The target was the molybdopterin synthase sulfur carrier subunit from Planctomycetota: MKLTLEWMSQLRVAAGTALQVLDCPDGVHLTEALEQAIAELPDDRSEALRPLVLVDGRRVSALLVALDGVQVLTDGNPELRPGSTLVLSSPIAGG

The starting antibody Fv, numbered sequentially along its heavy (H:) and light (L:) chains, was: VH: EVQLQQSGPELVKPGASVKISCKASGYVSIFDHFNWMKQSPEKSLEWIGEIMLFFGTTTDNQKFKAKATLTVDKSSSTAYMQLKSLTSEDSAVYYCARDLADYWGQGTSVTVSS VL: DIVLTQSPASLAVSLGQRATISCRASESVRQNLLNFLQWYQQKPGQPPKVLIYAADNLESGVPARFSGSGSGTDFSLNIHPVEEDDIAMYFCQQHVAPPSTFGGGTKLEIK

A model of the two together, with the target as the first chain:
Amino acid sequence: MKLTLEWMSQLRVAAGTALQVLDCPDGVHLTEALEQAIAELPDDRSEALRPLVLVDGRRVSALLVALDGVQVLTDGNPELRPGSTLVLSSPIAGG
Amino acid sequence: EVQLQQSGPELVKPGASVKISCKASGYVSIFDHFNWMKQSPEKSLEWIGEIMLFFGTTTDNQKFKAKATLTVDKSSSTAYMQLKSLTSEDSAVYYCARDLADYWGQGTSVTVSS
Amino acid sequence: DIVLTQSPASLAVSLGQRATISCRASESVRQNLLNFLQWYQQKPGQPPKVLIYAADNLESGVPARFSGSGSGTDFSLNIHPVEEDDIAMYFCQQHVAPPSTFGGGTKLEIK
Repeated sequence: MKLTLEWMSQLRVAAGTALQVLDCPDGVHLTEALEQAIAELPDDRSEALRPLVLVDGRRVSALLVALDGVQVLTDGNPELRPGSTLVLSSPIAGG
Repeated sequence: EVQLQQSGPELVKPGASVKISCKASGYVSIFDHFNWMKQSPEKSLEWIGEIMLFFGTTTDNQKFKAKATLTVDKSSSTAYMQLKSLTSEDSAVYYCARDLADYWGQGTSVTVSS
Repeated sequence: DIVLTQSPASLAVSLGQRATISCRASESVRQNLLNFLQWYQQKPGQPPKVLIYAADNLESGVPARFSGSGSGTDFSLNIHPVEEDDIAMYFCQQHVAPPSTFGGGTKLEIK
């Protein structure tokens, strides 16, 4: 199934791209999709981005996640639907 | 894709307040930040602060905390900056910019004169 | 606050030659293996335009004659070959820590 990820703010800088289209297994959960997204980036980008997104297989508590443009995910690891869009940001200082 | 349209020039007297708007059109994301910058004549750019469009949360430069108040209207994708107790030192061009300042508005000239 | 010092304050370069602008940060702007430093061009009467992000990544639509280099505290913007369209002010900006700060600017002229 296809997912679209939007990396914002310092996550965009770390990822080296604002948008990433991901082809995931059906029934993928949020953290597995994030792990696959990070792993598909070039090694230097993956290394920079990972600590801003995942620690020990769990999303970083400061990570901002919104599903389908409107649904802010405060906690949890939901199963994602085909064609879902994720917007990801971090609280950042300045700019 | 994103275009930022700022309100027009302001000519005001000392002690007054002004409210500058910055409207985003095109694609706008739920976590978009609007940044505000001041550029006075013969000075470099100064960052005033930022505000998240959807949440209204701010990060302020302490230098401007007493001078500037940042607000948003998420239904119209518009950010506002109110400058209060204006003096001649506040005369400048004020810019809004998206996220890491990668898309800029046209600027709003504020002139404070007696 | 992280202070960014640009040098020179102005420079004049012949058409077709190389222009080099320096930006030095008072503290490292490198975090998680990335440098959170951007370069801008500003022509009179216009807002700044991003040229380079993350120290050395060319923004889409910016000519390849612009390039950035450096890491940590010392950064450079290079323009080669210099063209008439490059007459402008150039600024660096850090966005690793609040408040975000800008360099004092460098004026590029053609001699």

Every structure and outcome here was a computed prediction, not a laboratory measurement.

The first variant was H:D99P/L:Y53F. H:Asp99 had grazed target Met8 and Gly95, and L:Tyr53 target Gly16. This binder roughly matched the start in predicted binding, so the start was retained. The proline brushed target Ser9 and the phenylalanine settled against Val13, apparently adding little.

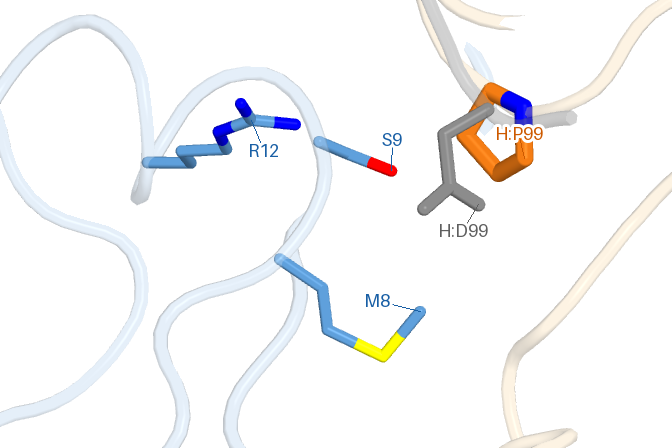
H:D99P is shown near target Met8, Ser9 and Arg12, with the old side chain gray, the new one orange and the target residues blue. Only one of the repeated predictions is pictured each time, with dashes for its possible hydrogen bonds; some don't hold up in repeat predictions, and the text doesn't count them.

Next came H:Y27K/L:H95T. H:Tyr27 had hydrogen-bonded to target Glu6, and L:His95 had made a backbone hydrogen bond with target Gln10. The computed result was no net effect, and neither mutation was kept. The lysine formed a salt bridge with Glu6, perhaps offsetting the lost Gln10 bond.

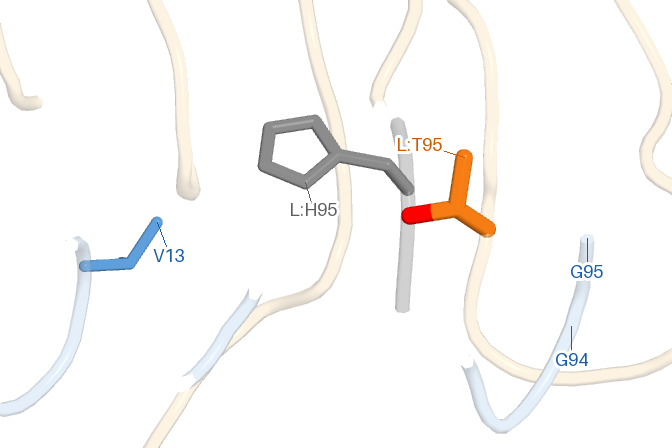
L:H95T is shown with target Val13, Gly94 and Gly95.

In H:N35I/H:F55R/H:D99S/L:F36L, the main contacts at stake were H:Phe55 against target Val72 and L:Phe36 against target Gln10. Predicted affinity held steady, and the start stayed. The leucine preserved the Gln10 contact, while the arginine scarcely reached Val72. New packing elsewhere, on target Ile92, may have compensated.

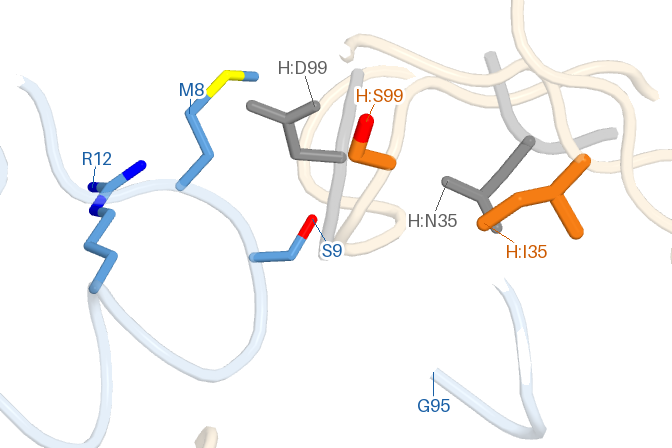
H:D99S/H:N35I is shown with target Met8, Ser9, Arg12 and Gly95.

H:F31Y/H:F54Y added a hydroxyl to each of two rings. H:Phe31, in CDR-H1, had lain across the target's strands at Leu64, Val65, Ala66, Val87 and Ser89, while H:Phe54 had no stable partner. This binder fell far below the start in predicted binding and was dropped. It could not be placed reliably on the target. A hydroxyl may be costly to bury on that largely hydrophobic patch, though neither mutation was tested alone.

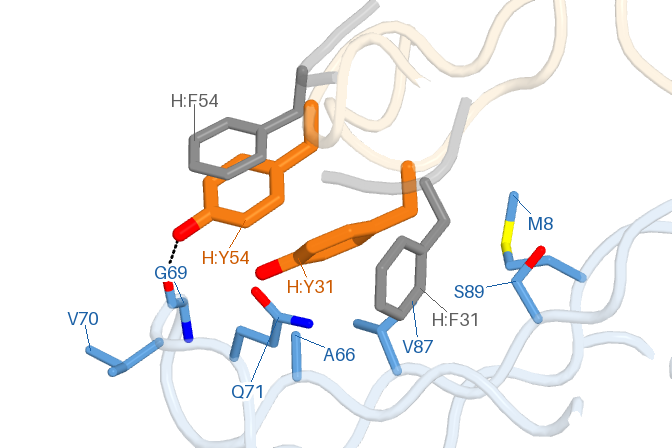
H:F31Y/H:F54Y appears near target Met8, Ala66, Val70, Val87 and Ser89.

H:I30Y/H:F31M/H:M52W/L:S100Q changed the same phenylalanine, two residues in faint contact, and H:Ile30, which had rested on target Ala66, Gly69, Val70 and Val87. Severe impairment of modelled binding followed, and the variant was discarded. Its position was again uncertain, so disruption of the hydrophobic CDR-H1 pair was only a plausible explanation.

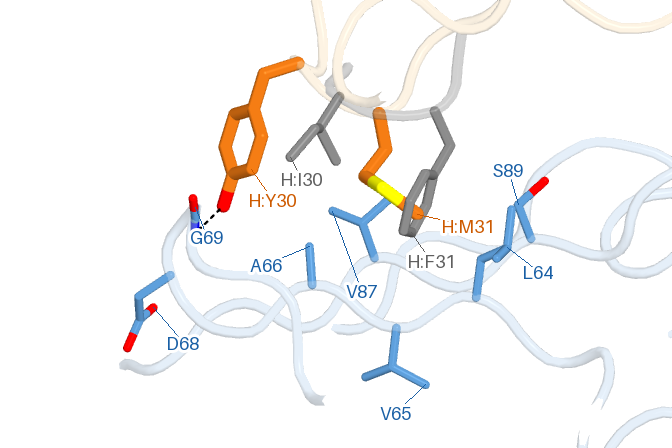
H:F31M/H:I30Y appears near target Leu64, Ala66, Gly69 and Val87.

H:Y27N/H:S29V/H:F31I/L:L34V altered the heavy chain's contacts with target Glu6, Met8 and the strand patch, plus the light chain's contact with helical Val13, Ala14 and Ala48. Predicted affinity declined, so the start stood. H:Val29 gained target Val87, but H:Asn27 lost Glu6, H:Ile31 gave up Val65 and Ser89 for Val72, and L:Val34 lost Ala48. The shorter side chains probably covered these surfaces less well.

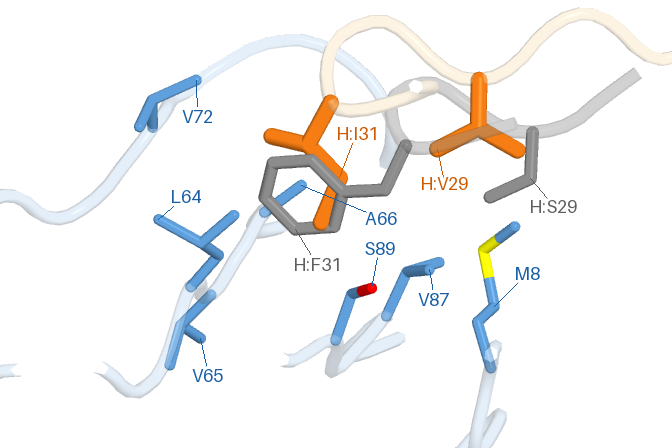
H:F31I/H:S29V is drawn with target Met8, Leu64, Ala66, Val72 and Val87.

Before H:S29R/L:P98W, the serine had touched target Met8 and the proline target Ala93. This binder outperformed the start in predicted binding and became the best design so far. H:Arg29 kept Met8 and added a salt bridge to target Glu6, L:Trp98 met Gly94, and H:Phe31 spread onto Met8 and Val72. Arginine plausibly suited this spot by offering both a hydrocarbon stem and a charged tip, although the tryptophan may have contributed.

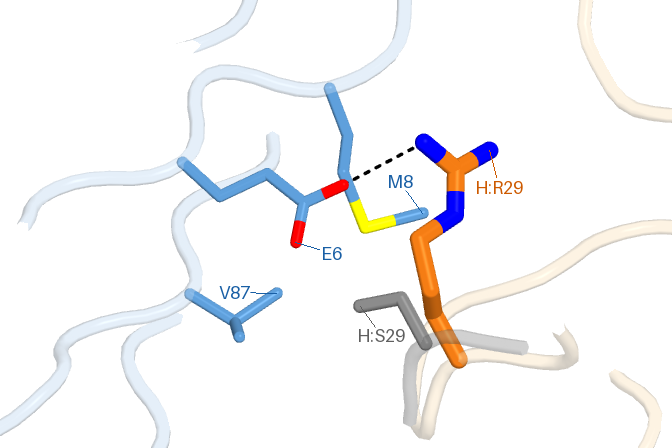
H:S29R is drawn with target Glu6, Met8 and Val87.

On that background came H:L100I/L:N57R. The leucine had leaned on target Ser9, and the asparagine had just reached target Arg45. Computed binding was enhanced, and both mutations were carried forward. H:Ile100 kept Ser9, while L:Arg57 hydrogen-bonded to the target backbone at Val13 and Ala14 and lay against Arg45. H:Asn35, H:Trp47 and H:Glu50 also engaged target Gly94. Together, these gains seemingly outweighed any repulsion between the arginines.

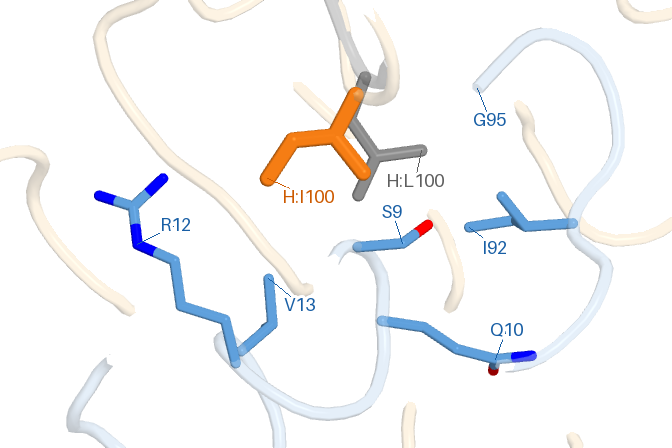
H:L100I is shown among target Ser9, Gln10, Arg12 and Val13.

H:H33Y/L:A97G replaced residues that had skimmed Gly95 and Ala93, respectively, in the target's C-terminal tail. Predicted affinity fell, and the pair was set aside. The tyrosine packed against target Ile92, but the heavy chain's recent Gly94 contacts disappeared. The larger ring or the more flexible glycine may have shifted the tail.

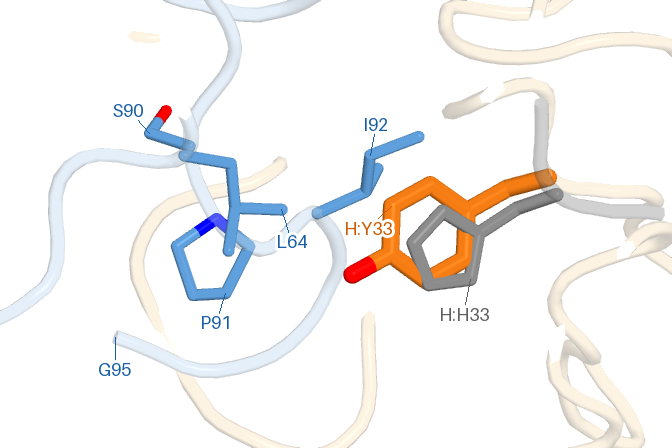
H:H33Y is shown among target Leu64, Pro91, Ile92 and Gly95.

In H:F31L/H:D32S/H:D99E/L:S100K, the phenylalanine had covered the strand patch, both aspartates had grazed target Met8, and the serine had touched target Ala93. This binder greatly underperformed the best design so far in predicted binding and was rejected. H:Leu31 missed target Met8 and Val72, and the Gly94 contacts went too. Those losses probably outweighed gains such as H:Glu99 bonding to target Ser9 and L:Lys100 meeting Ile92.

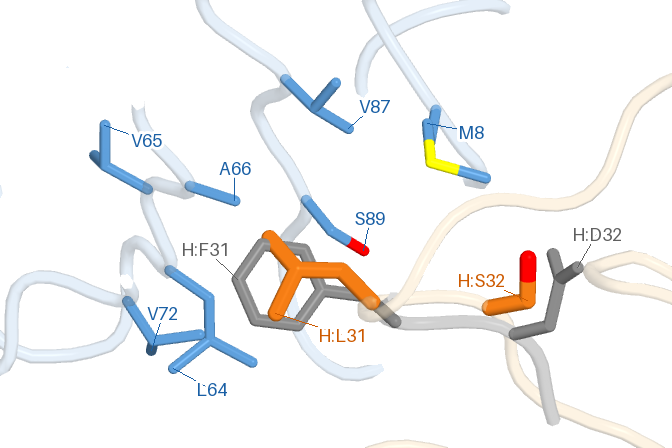
H:F31L/H:D32S appears with target Met8, Leu64, Val72 and Val87.

H:D102L/L:R57G removed two charges. H:Asp102 had formed a salt bridge with target Arg12, and L:Arg57 had held the target backbone at Val13 and Ala14. What followed for modelled binding was a large impairment, and neither was adopted. The leucine hardly reached Arg12, and the glycine made no lasting contact. Arg12 gained a bridge from H:Asp99 but also lost one from L:Glu59. The loss of polar anchors was the likely cause.

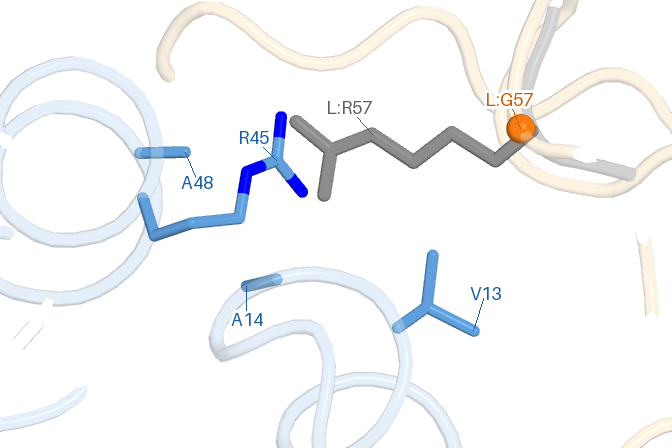
L:R57G appears with target Val13, Ala14, Arg45 and Ala48.

Then came H:F55Y/H:D99W. H:Phe55 had rested on target Val72, and H:Asp99 had lightly touched target Met8, Gly94 and Gly95. Predicted affinity dropped steeply, leaving the best design so far unchanged. The tyrosine loosened from Val72, the tryptophan pressed against target Ser9, Gln10 and Ile92, and the heavy chain's hold on Gly94 vanished. The bulky indole may have taken space the tail needed.

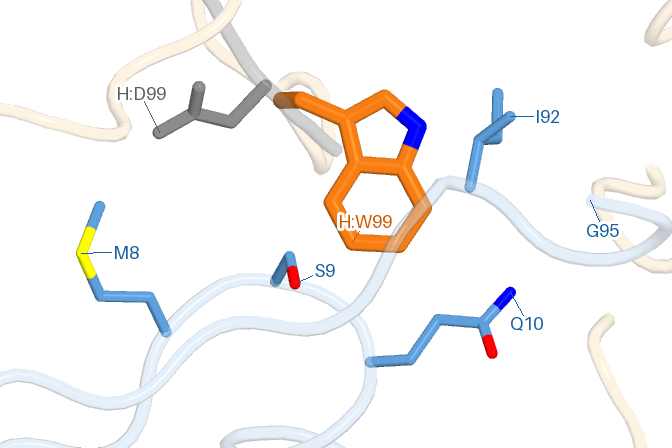
H:D99W is drawn beside target Met8, Ser9, Gln10, Ile92 and Gly95.

In H:R29S/H:A101L/L:F36L/L:A97K, the arginine had bridged to target Glu6, the phenylalanine had contacted target Gln10 and Ile92, and the alanines had touched little or nothing. This binder trailed the best design so far in predicted binding and was not kept. L:Lys97 reached target Gly95, but the Glu6 bridge and packing on Gly94 were gone, and L:Leu36 made only glancing contacts. Because L:F36L had appeared in a neutral variant, the missing bridge was a likelier cause.

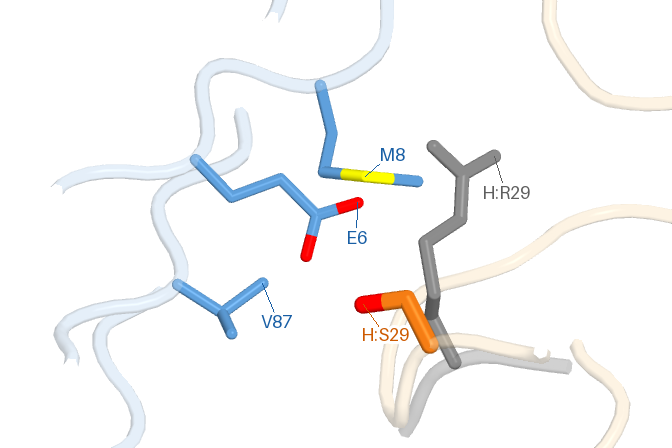
H:R29S is drawn beside target Glu6, Met8 and Val87.

H:E50M/L:A97M/L:W98T/L:S100L changed residues around the target's tail. H:Glu50 had bonded to its backbone at Gly94 and Gly95, L:Trp98 had covered Pro91 through Ala93, and the other two had bordered Ala93. The computed effect was enhancement, making this the best design so far. H:Met50 let go, but L:Thr98 formed backbone-to-backbone hydrogen bonds with target Ala93 and Gly95. It also joined L:Leu100 against Ile92, while L:Met97 met Gly95 and L:His95 bonded to Gln10. CDR-L3 appeared to have taken over the tail from the heavy chain, though no single mutation could be credited.

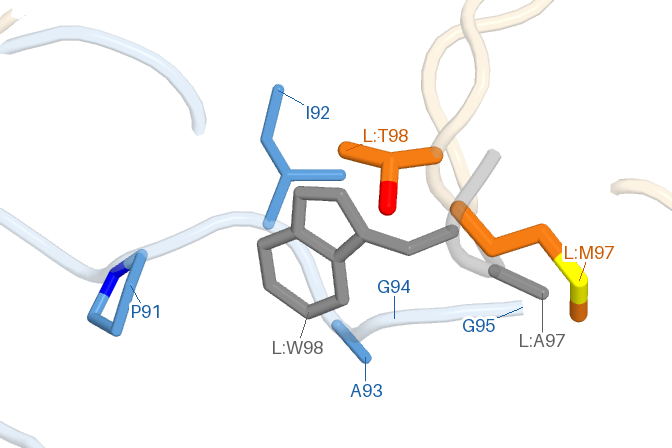
L:W98T/L:A97M is shown along target Pro91 through Gly95.

Before H:I100S/L:L34I, the isoleucine had touched target Ser9, and the leucine target Val13, Ala14 and Ala48. Predicted affinity declined, and the variant was dropped. H:Ser100 merely brushed target Arg12, and L:Ile34 lost Val13, suggesting that side-chain size or branching mattered here.

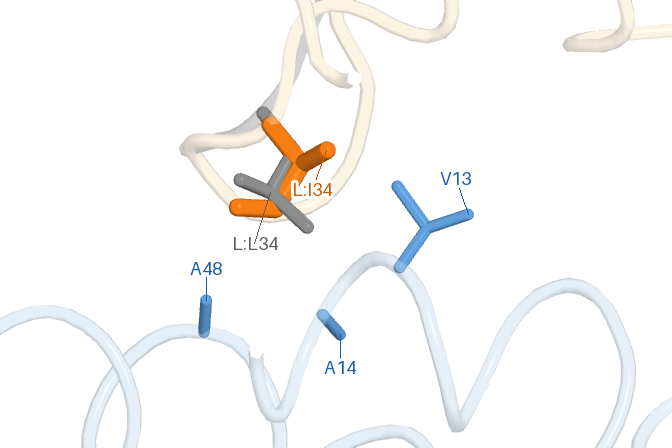
L:L34I is shown with target Val13, Ala14 and Ala48.

H:D102L/L:L100K replaced an aspartate that by then only grazed target Arg12 and a leucine lying against target Ile92. This binder fell far short of the best design so far in predicted binding and was discarded. H:Leu102 stayed marginal, while L:Lys100 traded Ile92 for target Ala93 and a bond to the Gly94 backbone. Light-chain packing on target Pro51 and Gly95 was lost, along with a bond to Gln10. The lysine may have unsettled CDR-L3, although removing the negative charge near Arg12 could also have mattered.

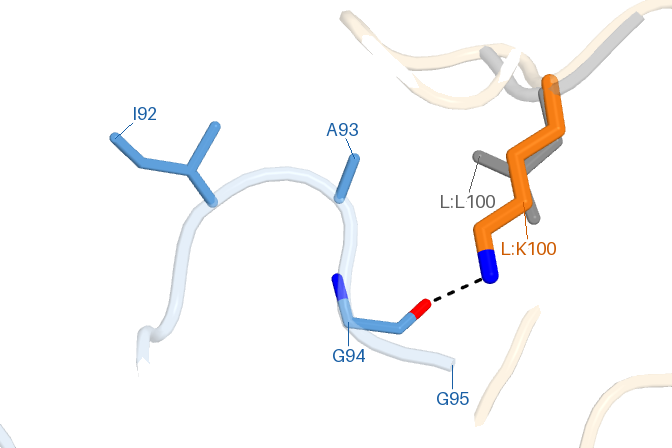
L:L100K is shown along target Ile92 through Gly95.

The overall best design carried H:S29R/H:E50M/H:L100I/L:N57R/L:A97M/L:P98T/L:S100L. It had a confidently modelled interface and was predicted to bind far better than the start: VH: EVQLQQSGPELVKPGASVKISCKASGYVRIFDHFNWMKQSPEKSLEWIGMIMLFFGTTTDNQKFKAKATLTVDKSSSTAYMQLKSLTSEDSAVYYCARDIADYWGQGTSVTVSS VL: DIVLTQSPASLAVSLGQRATISCRASESVRQNLLNFLQWYQQKPGQPPKVLIYAADRLESGVPARFSGSGSGTDFSLNIHPVEEDDIAMYFCQQHVMTPLTFGGGTKLEIK

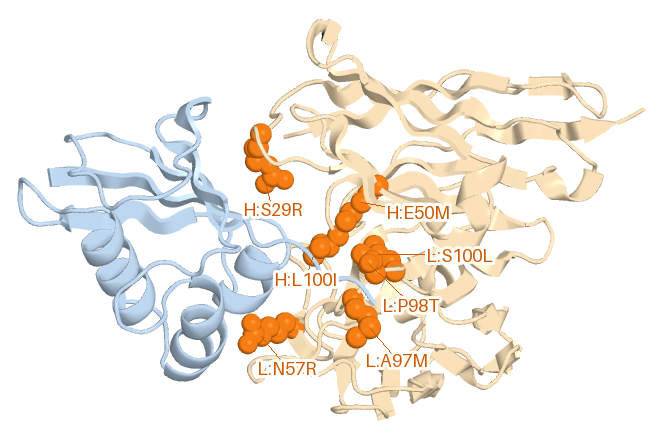
The final complex is shown with the target pale blue, the binder pale orange and side chains that differ from the start as orange spheres.

So what did this target want? On its strands, the predictions favored phenylalanine at H:31 spanning the hydrophobic patch, with H:Ile30 beside it and H:Tyr27 and H:Arg29 engaging target Glu6. Around its helices, they favored L:Leu34 for packing, L:Arg57 for reaching the backbone and L:His95 for bonding to target Gln10, with an aliphatic H:100 on Ser9 and an acidic H:102 near Arg12. At its tail, they favored backbone pairing through L:Thr98, flanked by hydrophobic L:Met97 and L:Leu100.

Predicted binding suffered in every variant that replaced H:Phe31, L:Leu34 or H:Asp102, put lysine at L:100 or tryptophan at H:99, or released the tail without a comparable new grip. Because mutations always came in groups, each of these single-position preferences remained an inference.